Mutations in a nanobody designed against bacterial ribosome-binding factor A

Target, ribosome-binding factor A: MGGRLERLESLLTEEISQVLLRDLQDEHRGLATITGVKIARDLSHATVYVSILGDEAHRRHVIEALQRSAGYIKGLLSKRLHLKRIPRLQFVDDPSLRQADRISRLLKDG

Starting nanobody (VHH): EVQLVESGGGLVQAGGSLRLSCVASGINVEDDALAWYRQPPGNERDWVATIYEDFLEYADSVKGRFTVSRDNAKNTLYLQMNSLEPEDTATYYCWDSDTYIWGQGTLVTVSS

In silico complex, binder last:
């Protein structure tokens, strides 16, 4: 029952990842990964989780650049997915890859 | 100007059924993601259901009892409510995700 919205979340995750690889500046590719998309149940917005390696200032700049590009990204998604409306995109820093790496290092060192 | 106008509310006995309508102007119900919300007396507005393309989502409390649909020719969104319970008593609103516009609401009262 909730699988249809979950499917759209997976499609957006996959397509936004492709946009990062093909259509945005190379400096983002090595340091940023789309880790998931969560769409509000009323489709008011979609939260795009981005894991970024680097210090806080770098992470903030990457998120800000992505957010400025949200309209361009929505346009590409609409064409590729053949959807008339894409929810408003909100990009947020996701520490999951950094958190997993920190925990792995703590376990090995300790 | 975008407008959403709900109708079909009223008093109904527990176990009964009611169909709400939301007539839209200024948008096409076929293109937008549209939602039903409800606000029980003295409480916050709660999400009920969303329709977008072939995507349908329902709050757990209404699954199996409520059905959202639309008639594109009439530019109208519907909420079919079956097996109504007193806790379904609320003002029901339709809402458009693209414009963030609310309707005025229609009151549903379910008596025991």
């Amino acid at each position: 029952m909730g699988g249809r919205l979950e499917r759209l979340e997976s499609l957006l995750t996959e397509e936004i990842s492709q946009v990062l690889l093909r259509d945005l500046q190379d400096e983002h590719r090595g340091l940023a990964t789309i880790t998931g998309v969560k769409i509000a149940r009323d489709l008011s917005h979609a939260t795009v989780y981005v894991s970024i390696l680097g210090d806080e200032a770098h992470r903030r700049h990457v998120i800000e650049a992505l957010q400025r590009s949200a309209g361009y990204i929505k346009g590409l998604l609409s064409k590729r997915l053949h959807l008339k409306r894409i929810p408003r995109l909100q990009f947020v820093d996701d520490p999951s890859l950094r958190q997993a790496d920190r925990i792995s290092r703590l376990l090995k060192d300790g | 100007e975008v407008q959403l106008v709900e109708s079909g509310g009223g008093l109904v006995q527990a176990g009964g059924s009611l169909r709400l309508s939301c007539v839209a102007s200024g948008i096409n119900v076929e293109d937008d993601a549209l939602a039903w919300y409800r606000q029980p007396p003295g409480n916050e507005r709660d999400w009920v259901a969303t329709i977008y393309e072939d995507f349908l989502e329902y709050a757990d409390s209404v699954k199996g009892r409520f059905t959202v649909s639309r008639d594109n020719a009439k530019n109208t969104l519907y909420l079919q409510m079956n097996s109504l319970e007193p806790e379904d008593t609320a003002t029901y609103y339709c809402w458009d995700s693209d414009t963030y516009i609310w309707g005025q609401g229609t009151l549903v009262t379910v008596s025991s």

The modelled site comprised target Arg4, Leu5 and Leu8 on a helix, and two loop segments, Arg41 to His45 and Leu83 to Arg88. It mixed hydrophobic side chains with many basic ones. Numbering is sequential along each chain, rather than by an antibody scheme.

All structures and effects on binding were computed, not measured. Each variant was a mutated copy of the reference, the best nanobody so far, and was compared with it.

The first variant combined p.Asp31Gly, p.Thr50Ile, p.Glu53Asp and p.Asp98Glu, and was a far poorer predicted binder than the starting design. In the reference, binder Asp31 and Asp98 formed salt bridges with target Lys84 and Arg85, respectively. Binder Thr50 donated a hydrogen bond to the target Arg41 backbone, which an isoleucine side chain cannot do. The variant could not be placed reliably, leaving the cause unresolved.

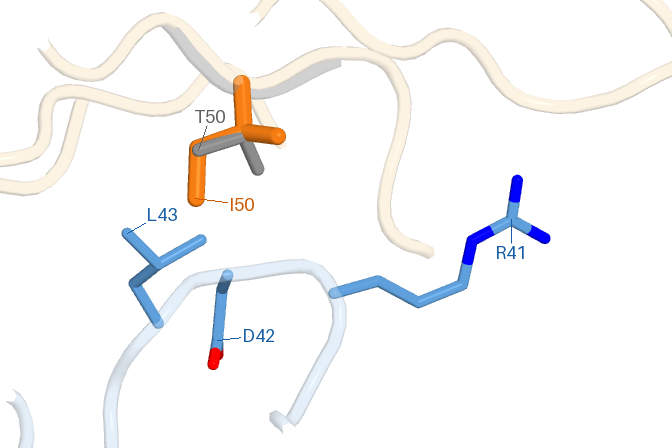
The p.Thr50Ile site, overlaid on the reference pose, with the old side chain gray, the new one orange and target Arg41, Asp42 and Leu43 blue. The close-ups each come from a single predicted structure, whose polar contacts are dashed; a bond that most other predictions lack is treated as absent in the text.

Together, p.Asp54Trp, p.Phe55Gln, p.Leu56Trp and p.Tyr100Val were predicted to weaken binding greatly. Binder Phe55 had rested against target Arg4 and Leu8, and binder Tyr100 had engaged target Ser44 and Arg88. Losing both rings may have mattered, as may adding two bulky tryptophans, but no dependable pose emerged.

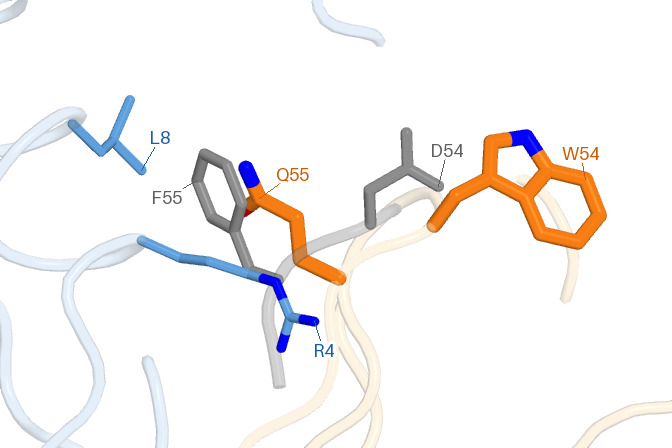
Mutations p.Phe55Gln and p.Asp54Trp beside target Arg4 and Leu8.

The mutation p.Glu57Val left predicted binding about the same and was not kept. The CDR2 glutamate had touched target Leu5, hydrogen-bonded to its backbone and paired with target Arg41, whereas valine made no lasting contact. Those polar interactions apparently brought little net benefit, perhaps because burying a carboxylate costs hydration.

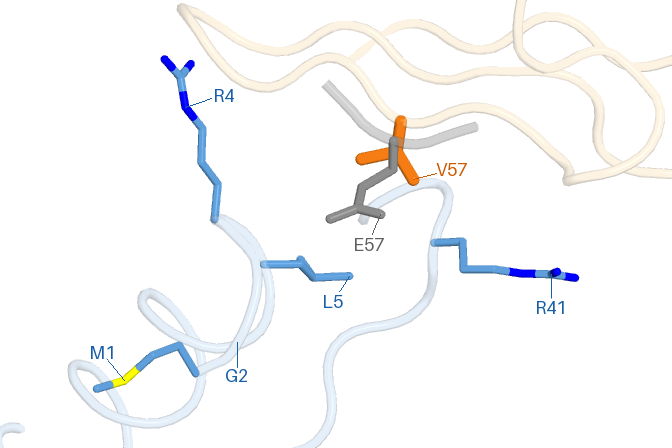
Mutation p.Glu57Val with target Arg4, Leu5 and Arg41.

The pair p.Phe55Trp and p.Glu57Phe was predicted to strengthen binding and became the reference. Binder Trp55 retained the contacts with target Arg4 and Leu8, while Phe57 traded the glutamate's polar bonds for packing against target Arg4, Leu5 and Leu43. Binder Asp54 lost its backbone hydrogen bond to target Arg4. Better coverage of the leucine patch plausibly explained the gain, though neither mutation was isolated.

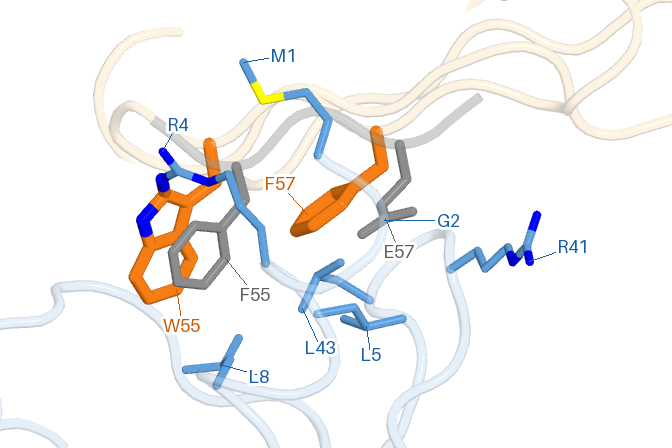
Mutations p.Glu57Phe and p.Phe55Trp among target Arg4, Leu5, Leu8, Arg41 and Leu43.

The calculation disfavored p.Tyr52Phe. In CDR2, Tyr52 had lain against target Leu8, Leu43 and Arg85 and hydrogen-bonded to the Arg85 backbone. Phenylalanine stayed against Leu43 and Arg85 and reached target Leu83, but lost Leu8 and the hydrogen bond. The hydroxyl therefore seemed to help anchor the ring.

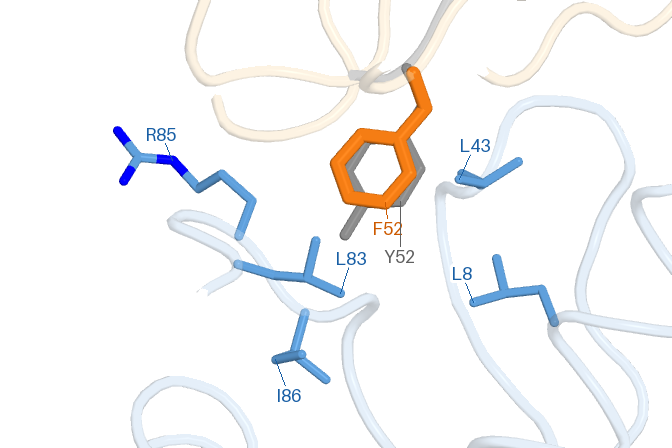
Mutation p.Tyr52Phe amid target Leu8, Leu43, Leu83 and Arg85.

With p.Tyr100Asn, affinity was expected to fall sharply. The CDR3 tyrosine had hydrogen-bonded to the target Ser44 backbone and leaned on Ser44 and Arg88. Asparagine, though polar, held no persistent contact, probably for lack of reach. A new contact between binder Thr50 and target Leu43 did not compensate.

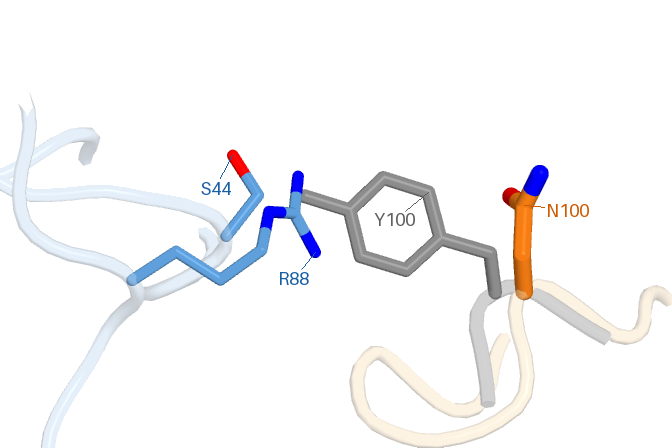
Mutation p.Tyr100Asn near target Ser44 and Arg88.

The CDR1 mutation p.Asp32Glu made no appreciable difference to predicted binding, and the reference stood. The aspartate's salt bridge with target Arg85 gave way to a glancing contact, and binder Tyr100 lost its packing against target Ser44. That salt bridge appeared dispensable here.

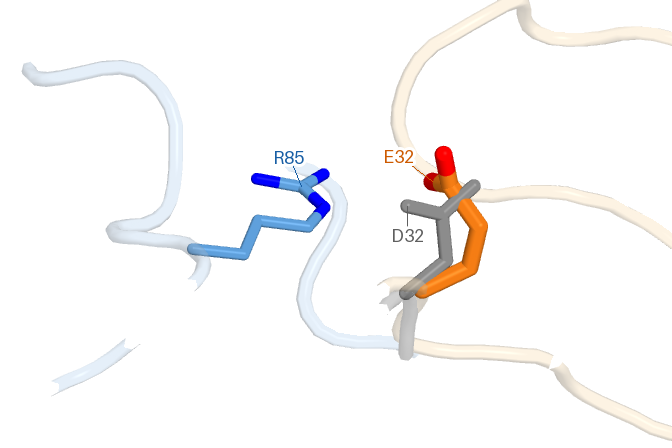
Mutation p.Asp32Glu next to target Arg85.

Introducing p.Asp54Asn gave a better predicted binder, which was carried forward. Aspartate had held no stable contact, asparagine only grazed target Met1, and binder Trp55 lost its packing against target Arg4. The contacts did not explain the gain.

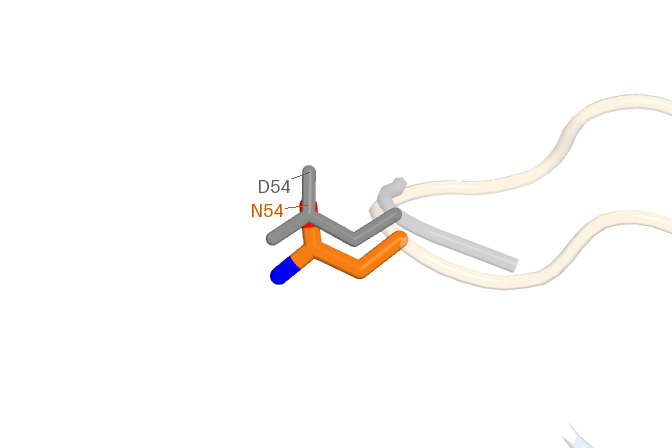
Mutation p.Asp54Asn, with no target residue near enough to draw.

A variant carrying p.Ala35Arg, p.Tyr52Trp, p.Trp55Gln and p.Tyr100Thr was predicted to impair binding severely and yielded no trustworthy complex. It replaced both tyrosines that bonded to the target backbone, removed the ring over target Leu8, and put a long side chain where alanine had skimmed target Asp42. Given the earlier single mutation, losing binder Tyr100 might have been enough.

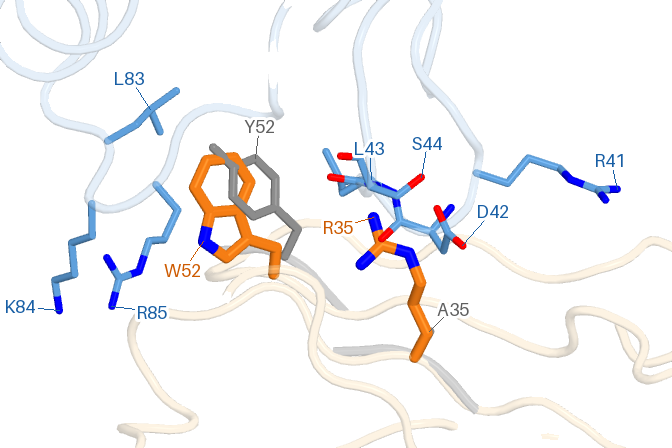
Mutations p.Tyr52Trp and p.Ala35Arg, overlaid on the reference pose, with target Asp42, Leu43 and Arg85.

The set p.Asp31Asn, p.Trp55Phe, p.Phe57Tyr and p.Tyr100Glu was strongly disfavored by the calculation. Binder positions 55 and 57 stayed aromatic, but the charge paired with target Lys84 was gone, as was the ring against target Ser44 and Arg88. The pose was too uncertain to show whether the new glutamate could pair with Arg88.

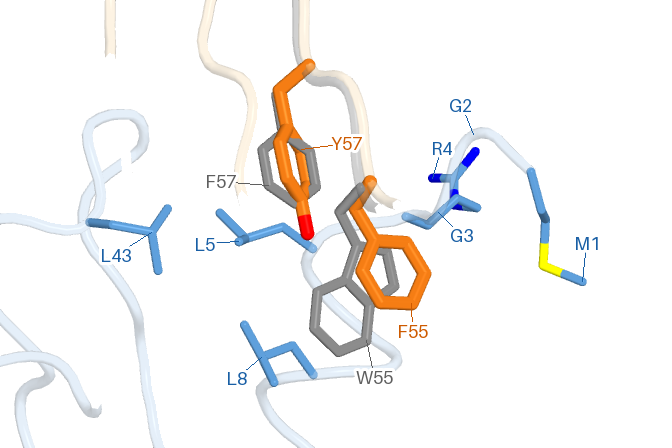
Mutations p.Phe57Tyr and p.Trp55Phe, overlaid on the reference pose, with target Arg4, Leu5, Leu8 and Leu43.

On its own, p.Ser97Phe was expected to reduce affinity greatly. The small CDR3 serine had sat in light contact with target Asp42, Leu43 and Ser44, and with phenylalanine there the nanobody found no convincing placement. The likely reason was lack of room: a light contact need not mean a cavity waiting to be filled.

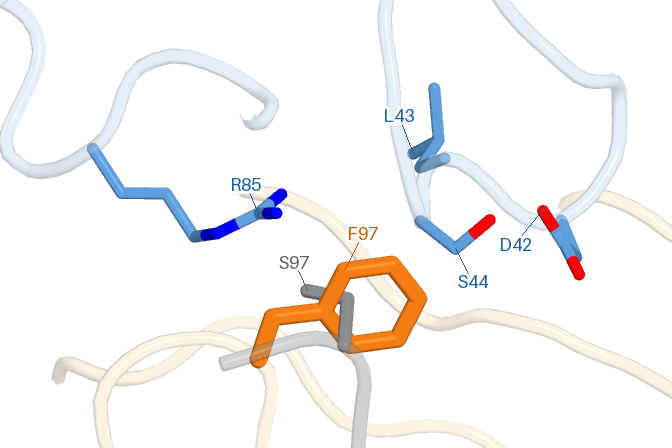
Mutation p.Ser97Phe with target Asp42, Leu43, Ser44 and Arg85.

Combining p.Phe57Arg with p.Trp95Ala produced a much poorer predicted binder, with no reliable pose. Binder Phe57 had covered target Gly3, Arg4, Leu5 and Leu43, and binder Trp95 had pressed against target Asp42 and Ser44. Either lost ring, or the added positive charge near target arginines, could have been responsible.

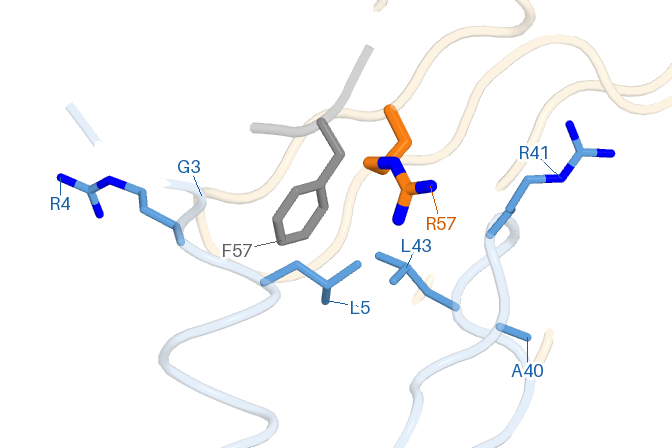
Mutation p.Phe57Arg facing target Arg4, Leu5, Arg41 and Leu43.

Binding was predicted to weaken with p.Phe57Asp. Aspartate formed a salt bridge with target Arg41 and touched Met1, but gave up the ring's contacts, and the pose shifted. Binder Thr50 and Trp55 gained packing, while binder Asp31 and Tyr52 lost theirs against target Lys84 and Leu8, respectively, and binder Asp32 lost its salt bridge. Charge pairing seemed a poor substitute for covering the leucines.

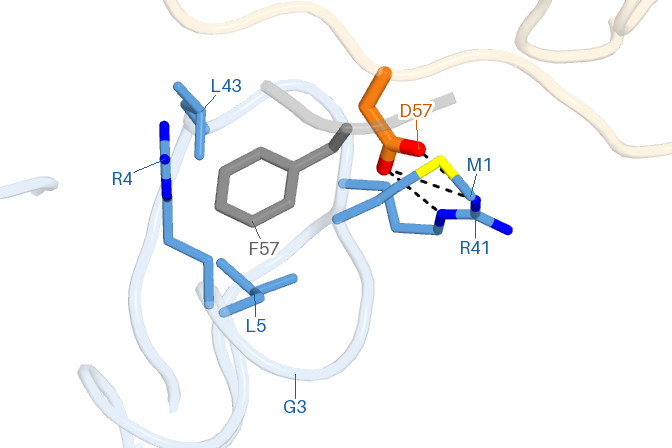
Mutation p.Phe57Asp with target Met1, Leu5, Arg41 and Leu43.

The combination p.Tyr52Phe, p.Trp55Tyr, p.Phe57Trp and p.Asp98Trp was predicted to impair binding greatly. It removed the Tyr52 hydroxyl and replaced binder Asp98, which had a salt bridge to target Arg85 and a backbone hydrogen bond to target Arg88. The larger rings may also have crowded the interface, but there was no credible pose to check.

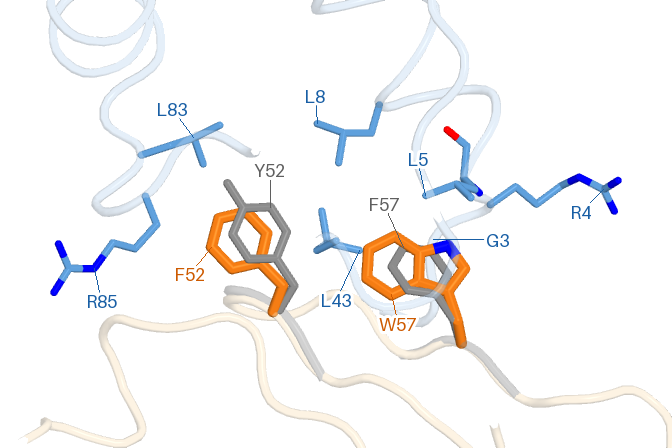
Mutations p.Phe57Trp and p.Tyr52Phe, overlaid on the reference pose, with target Leu5, Leu8, Leu43 and Arg85.

Jointly, p.Asp31Trp, p.Asn54Ser, p.Tyr58Glu and p.Asp98His were expected to enhance affinity, and this variant became the reference. Binder Trp31 lay against target Lys84 and Arg85, and His98 against Arg85, while both aspartates' salt bridges and the backbone bond to target Arg88 disappeared. Binder Ser54 only brushed target Arg4, and position 58 had no firm contact before or after. Rings can lie along lysine and arginine side chains, which may explain the gain, but no single mutation could be credited.

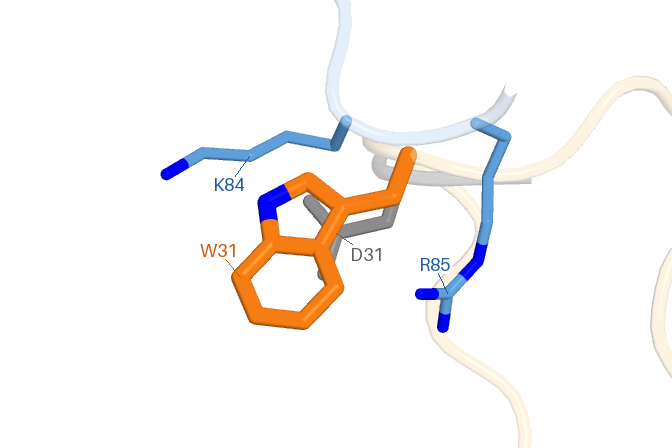
Mutation p.Asp31Trp beside target Lys84 and Arg85.

The variant with p.Ser54Val, p.Trp55Phe, p.Phe57Asn and p.Tyr100Arg was a far poorer predicted binder, and its placement was uncertain. It shrank the ring over target Arg4 and Leu8, removed the one over Leu5 and Leu43, and exchanged the tyrosine beside target Arg88 for a like charge. Lost packing and repulsion were both plausible causes.

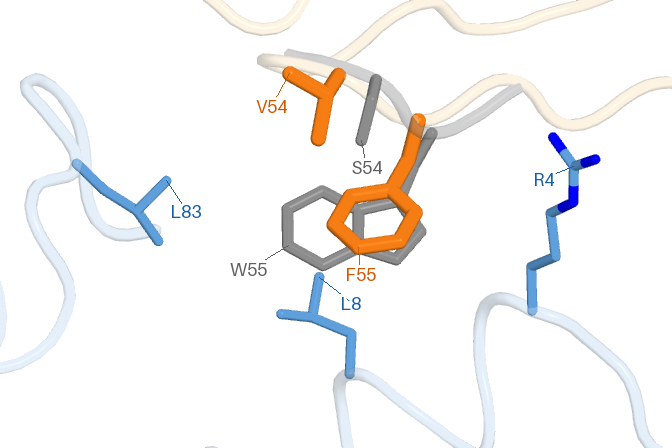
Mutations p.Trp55Phe and p.Ser54Val, overlaid on the reference pose, with target Arg4, Leu8 and Leu83.

The best design overall differed from the start by p.Asp31Trp, p.Asp54Ser, p.Phe55Trp, p.Glu57Phe, p.Tyr58Glu and p.Asp98His. It was a far better predicted binder, with an interface modelled at moderate confidence.

Final sequence: EVQLVESGGGLVQAGGSLRLSCVASGINVEWDALAWYRQPPGNERDWVATIYESWLFEADSVKGRFTVSRDNAKNTLYLQMNSLEPEDTATYYCWDSHTYIWGQGTLVTVSS

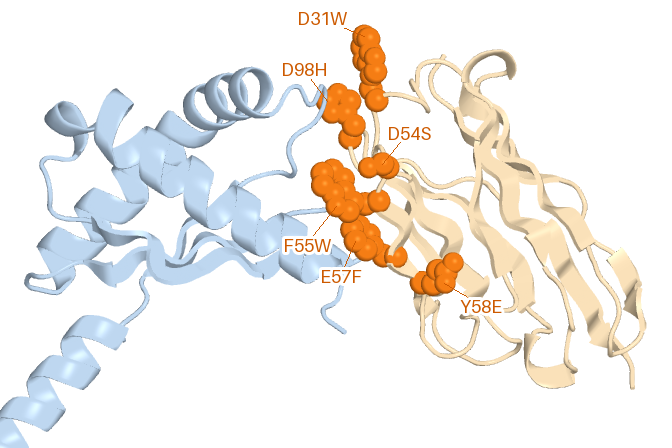
The final complex, with the target pale blue, the binder pale orange and side chains that differ from the start as orange spheres.

For this target, the predictions favored aromatic coverage anchored by hydrogen bonds to the target backbone. Single mutations supported binder Tyr100 against target Ser44 and Arg88, binder Tyr52 with its hydroxyl at target Arg85, and binder Phe57 over target Leu5 and Leu43. Binder Trp55 on the helix, and Trp31 and His98 at the target's Lys84–Arg85 loop, were favored only within combinations. Binder Tyr37, Trp47, Thr50 and Trp95 held the loop around target Asp42, although none was tested alone.

The calculations disfavored a bulky ring at binder position 97, aspartate in place of Phe57, and every variant that replaced Tyr52 or Tyr100. At position 54 they preferred neutral asparagine to aspartate, and the best design carried serine. Although the site was basic, several salt bridges could be given up, and predicted binding was best with rings against the target's leucines and along its long basic side chains.